The target was beta-phosphoglucomutase.

Target sequence: MLKGVLFDMDGVIVDTEPLHQKAYHLMFNDVEIEVSPELYQSFTGQSTLNICKRLCDRFSLTERPETLVQLKRKHFKYIFENDPSLQLIDGVLDIIKEYHEKELKLVLASSASMMTINNIFDRFNLNQYFIAKFSGADLKQSKPHPEIFEKAAFATGYERSECMVIEDSTNGIKAANAAKIFCVGYDSVHSKNQDYSIANMVISDFGEIRHAKIQEIFKEIN

Starting minibinder sequence: GKKKDDDDDSDEFNRDYMVDWIKMMLREIADDDSPAARELKARLRDLLAALDAEDRAGEPEPSPELIDINNELISMAVRLSRAR

The predicted pose of the binder on its target:
């Protein structure tokens, strides 16, 4: 039966995309460029460094891409610390509390740094529900490589067949599939242009995976 | 790969990212002898030494003072590149 749940953070627990967008636009102002909404949308799915390389090339900037990355990170840190609009994604706290009450082992597996993870967990008082937290920034391989979910599953003390990943992104779902762990794809307004085709289950509302419902599904696959 | 992928999408400000940026900047402006570049190089070296000292002392994160200095030096680097 289901024993462990491996949570992604961005797009599952919190939506940080509006904060990233603010940070990018402050950086655009620092280097005096105007990025059209169409150009900005073309950055979807690209790394910060690759986006900054494209900006330097397109706008013939004299700054190094790495300096633009540092500017964006500076602004993101300030916004993250001071913008009260960051909130938990609707319904996720209820599912976290229920799973913990039902004695499932909850592990966080996020691409974010441990500093960001700890700040969010402290802000929303989530540490009491999770037995471990893993940062992809501390690992050699990032999603879609399975390393983070392999480590997260191991930390539960249960078999991978007794664990479930909750992910919102193409690369995260690929990572869960490569780890051979049941993957719930969370398809919400927070996660545009993702490919859920290889997820074992796709949801748009956390009520779809309440403990009784998800345990019934796990009984049928085992 | 032996090393972390260069397109890591971490949006955090931590000691390793500060050190990597400082070292890159020192290489980038190594041959620039302008007064502004000499000042920036001197301050980048001082910051690098201070970050290393905190790391050896076991501090888990860069102090707010060193983060503030790094942010000032980012601004100096932008001004230097725009003056060219």

All structures and effects on binding described here were computed by a prediction model, and none was measured in the laboratory.

## Candidate 1: I74→S

The first mutation replaced binder I74, which rested against target Q70 and L71 from helix 4, with serine. In the prediction, this looked like a step backward from the baseline, the best design so far. Serine only grazed those residues, and the binder shifted, its N70 gaining a hydrogen bond to target Q70. That bond apparently could not make up for the lost nonpolar packing.

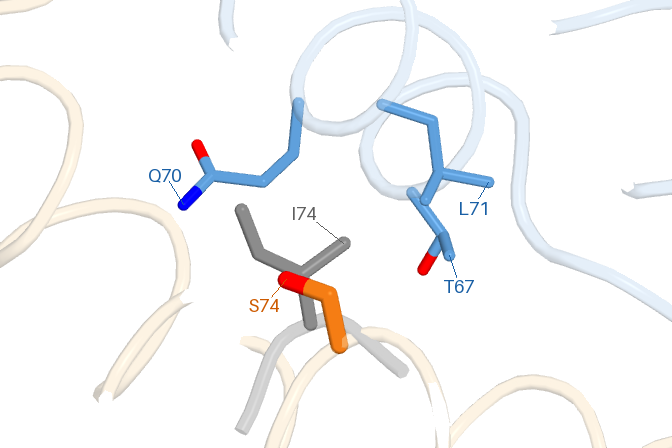
I74→S beside target T67, Q70 and L71, with the old side chain gray, the new one orange and target residues blue. Dashes in these pictures mark polar contacts in a single prediction; the text counts only contacts that most of the models share.

## Candidate 2: E12→T and W21→Y

Binder loop residue E12 hydrogen-bonded to target S113 and T116 and touched M115, while W21 in helix 2 lay against target E66, T67 and Q70. In silico, the pair of mutations lowered affinity. Tyrosine kept the tryptophan's contacts, including a hydrogen bond to T67, but threonine merely touched S113, and in the shifted pose binder S81 lost its hydrogen bond to target E63. The missing bonds offered a plausible cause, although neither mutation was tested alone.

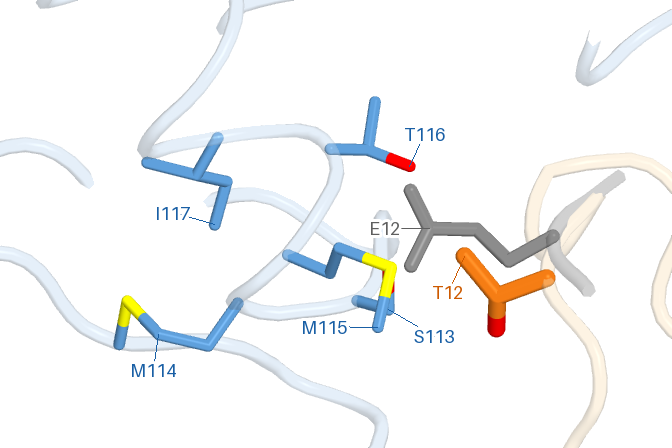
E12→T beside target S113, M115 and T116.

## Candidate 3: E28→Q and E61→Q

Two binder glutamates became glutamine: E28 in helix 2, which leaned on target R64, and loop residue E61, which brushed target M115. The change was a non-event for predicted binding and was not retained. The pose shifted, leaving Q28 in faint contact with target T62 and R64, and Q61 with target A137 and D138. Neither charge seemed essential.

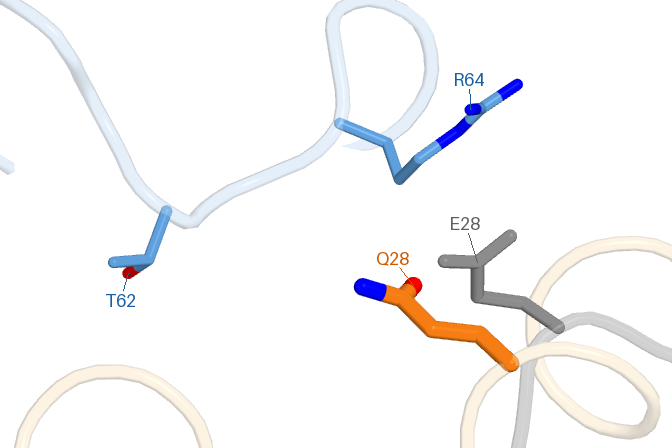
E28→Q beside target T62 and R64.

## Candidate 4: K2→D and N70→M

Binder K2 in helix 1 had no stable partner, and N70 in helix 4 scarcely reached target Q70. Modelled binding of the double mutant showed parity with the baseline, which was kept. In an altered pose, D2 met target N171 and M70 settled against Q70, while binder S81 lost its bond to target E63. These changes may have offset one another.

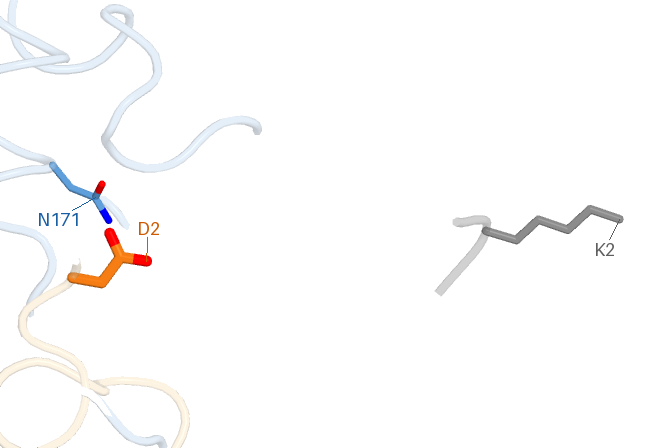
K2→D near target N171, with the old binder superimposed on the new pose.

## Candidate 5: W21→S

Serine replaced binder W21, whose ring covered target E66, T67 and Q70. In terms of predicted binding, this was a large step backward. The binder could no longer be placed reliably, suggesting that the broad aromatic surface had served as an anchor.

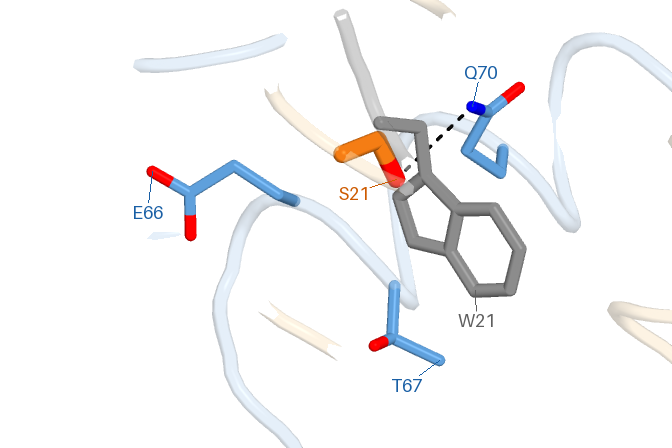
W21→S beside target E66, T67 and Q70.

## Candidate 6: K3→L and E61→V

Hydrophobic residues replaced binder K3, which had no persistent contact from helix 1, and E61, which skimmed target M115. The computed result looked like a draw, and the baseline stood. Although the pose shifted, neither new side chain engaged the target steadily, which probably explained the indifference.

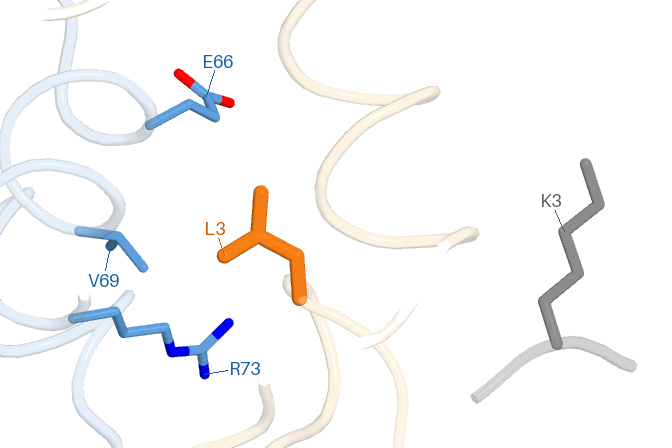
K3→L with target E66, V69 and R73, the old binder superimposed on the new pose.

## Candidate 7: I74→F

Binder I74, seated against target Q70 and L71, became phenylalanine. In silico, affinity fell sharply. No dependable pose emerged, so hydrophobicity alone seemed insufficient here, perhaps because the rigid ring was too bulky.

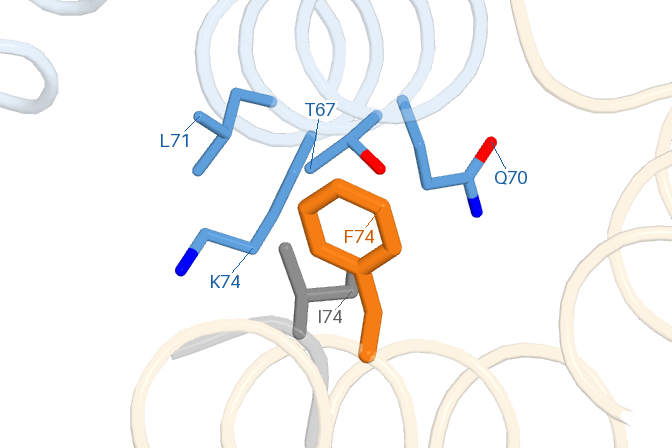
I74→F among target T67, Q70, L71 and K74.

## Candidate 8: S81→Y

Tyrosine replaced binder S81, which hydrogen-bonded to target T62 and E63 from helix 4. On my reading of the prediction, this was neutral for binding, and the baseline remained. The ring lay against both residues without those bonds, so packing may have substituted for the polar interactions.

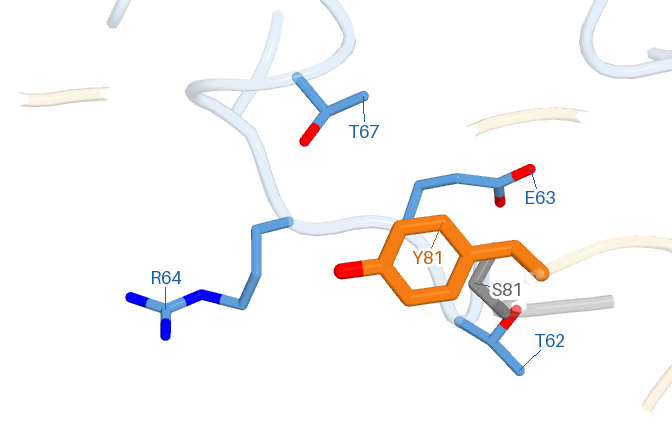
S81→Y beside target T62, E63, R64 and T67.

## Candidate 9: V78→A

Binder V78 in helix 4, lightly touching target D30, E63, T67 and L71, was shortened to alanine. When binding was modelled, the result was a loss relative to the baseline. Alanine kept only a slight contact with E63, the pose moved, and binder S81 lost its bond to that glutamate. Valine may have filled space that helped seat the helix.

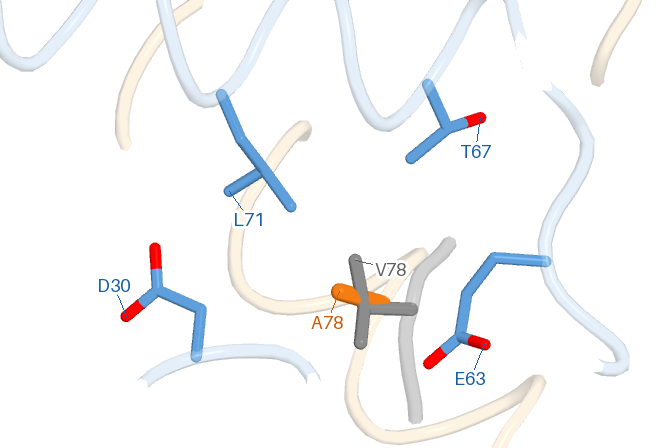
V78→A among target D30, E63, T67 and L71.

## Candidate 10: N71→M

Binder N71 in helix 4, which rested on target K74, became methionine. In terms of predicted binding, this was an improvement, and it became the baseline. Methionine reached both K74 and K77 of the target, its flexible nonpolar chain probably suiting the hydrocarbon stems of these lysines.

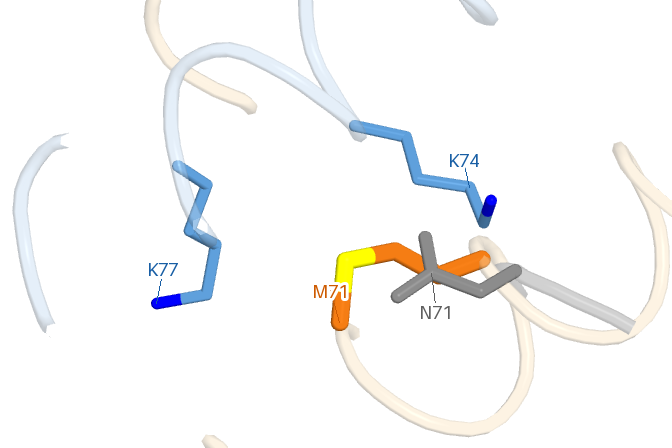
N71→M beside target K74 and K77.

## Candidate 11: Y17→N and S75→T

On the new baseline, binder Y17 in helix 2 lay against target R73, and S75 in helix 4 grazed target K74. The double mutant looked like an improvement in the model, and both mutations were carried forward. N17 still touched R73, while T75 hydrogen-bonded to K74, and binder E61 came near the like-charged target D138. The new bond may have outweighed that repulsion, but the two mutations' contributions could not be separated.

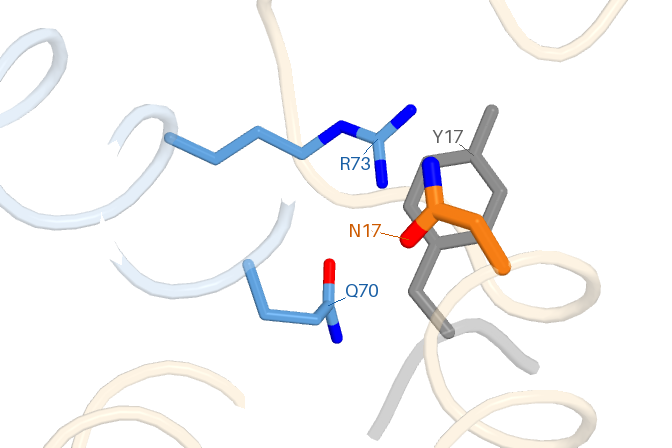
Y17→N beside target Q70 and R73.

## Candidate 12: W21→R

Arginine replaced binder W21, which still spanned target E66, T67 and Q70. In silico, affinity dropped steeply, and no trustworthy pose was obtained. Although arginine could in principle pair with E66, length and charge seemed poor substitutes for an aromatic ring.

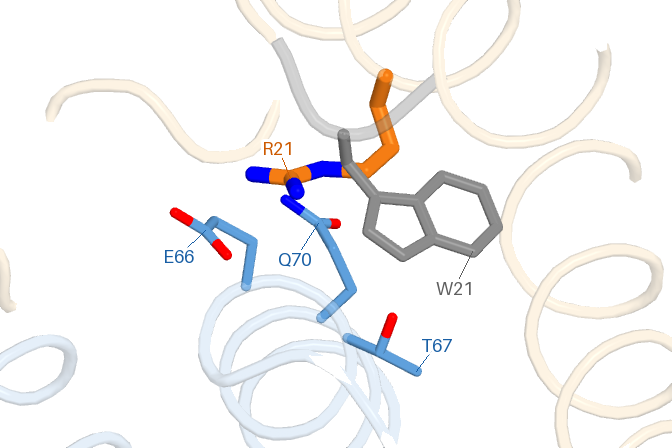
W21→R beside target E66, T67 and Q70.

## Candidate 13: I74→R

Binder I74, in contact with target Q70 and L71, became arginine. I read the prediction as a major loss for binding. The binder's placement became uncertain, plausibly because a long, charged side chain could not be accommodated where isoleucine had fitted.

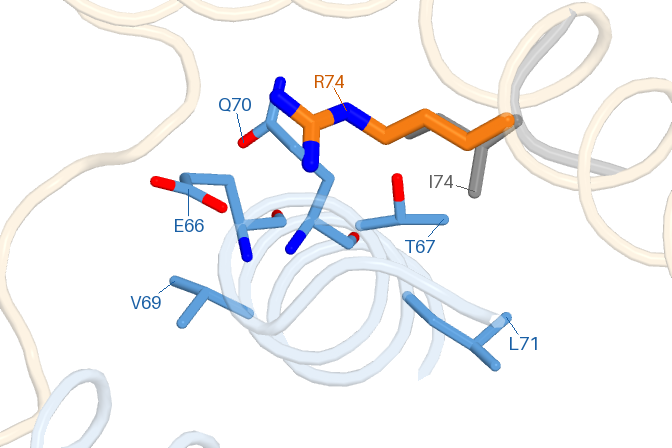
I74→R near target T67, Q70 and L71, with the variant superimposed on the earlier pose.

## Candidate 14: N17→T and M24→Y

Both mutations lay in binder helix 2, where N17 touched target R73 and M24 touched target R64. Modelled binding showed a large loss relative to the baseline. T17 hydrogen-bonded to R73 and Y24 stayed against R64, but binder T75 lost its bond to target K74. These modest changes did not readily explain the size of the effect.

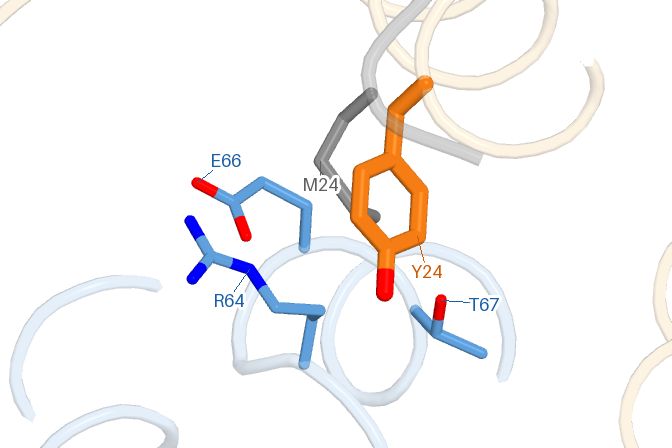
M24→Y beside target R64, E66 and T67.

## Candidate 15: I74→H

Histidine replaced binder I74 opposite target Q70 and L71. In terms of expected binding, this fell far below the baseline. The binder adopted a different pose, in which histidine hydrogen-bonded to target T67 and touched Q70 but no longer packed against L71. A polar ring appeared unable to reproduce the aliphatic fit.

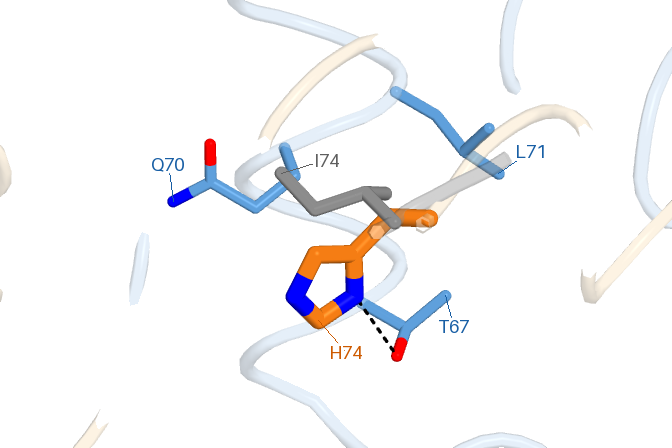
I74→H beside target T67, Q70 and L71.

## Candidate 16: I74→F and S81→H

This candidate altered binder I74, which contacted target Q70 and L71, and S81, which bonded to target T62 and E63. The prediction looked like a severe setback. F74 kept both partners, and H81 touched E63 and made a backbone hydrogen bond with T62, but the pose shifted. Binder D9 lost its hold on target S47 and T48, binder D11 traded target F76 for a bond to T48, and binder N17 bonded to Q70. Phenylalanine was the likelier cause, given its effect alone.

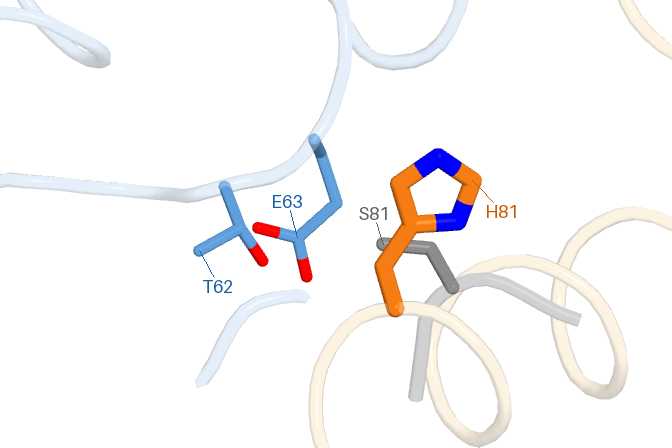
S81→H beside target T62 and E63.

## Candidate 17: M24→N and E28→D

Binder M24 and E28, both resting on target R64, were exchanged for shorter residues. In silico, affinity was essentially unaltered, and the baseline was kept. Both replacements still touched R64, with D28 adding a salt bridge, while binder S81 lost its bond to target T62. Gain and loss may have balanced.

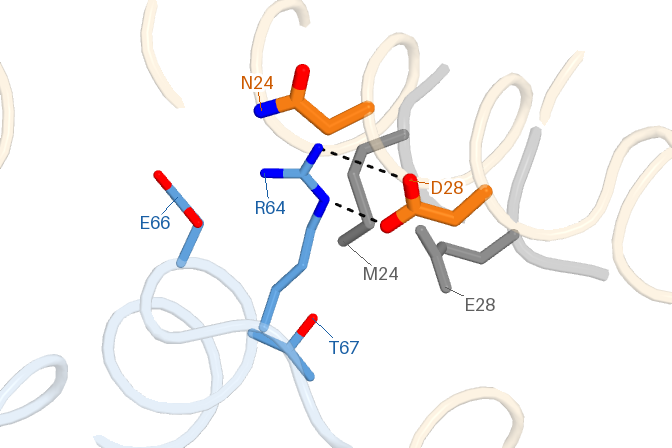
M24→N and E28→D beside target R64, E66 and T67.

## The resulting design

The best design was candidate 11, which carried Y17→N, N71→M and S75→T and was predicted to bind far better than the starting design, with a confidently modelled interface.

Final sequence: GKKKDDDDDSDEFNRDNMVDWIKMMLREIADDDSPAARELKARLRDLLAALDAEDRAGEPEPSPELIDINMELITMAVRLSRAR

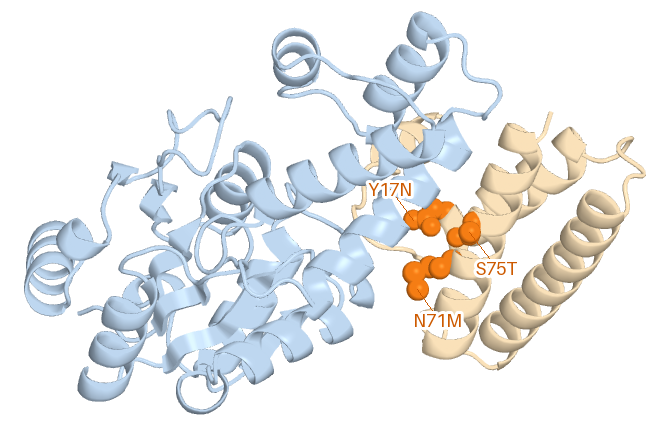
The final complex, with the target pale blue, the binder pale orange and the mutated side chains as orange spheres.

The predictions favored a binder anchored on the target's helical face from E66 to K77. They preferred tryptophan at binder position 21, over target E66, T67 and Q70, and isoleucine at 74, against target Q70 and L71. Methionine at 71 suited the target's two lysines, valine at 78 outperformed alanine, and threonine at 75 was favored in combination with asparagine at 17.

Polar contacts flanked this core. Binder D9, D11 and E12 hydrogen-bonded to target T48, H20 and S113, respectively, and binder R82 paired with target E63, although none of these was mutated alone. Binder positions 2, 3, 28, 61, 70 and 81 each accepted a substitution without evident benefit. The predictions argued against combining E12→T with W21→Y or N17→T with M24→Y, and most consistently against removing the aromatic ring at 21 or placing a small polar, aromatic or positively charged residue at 74.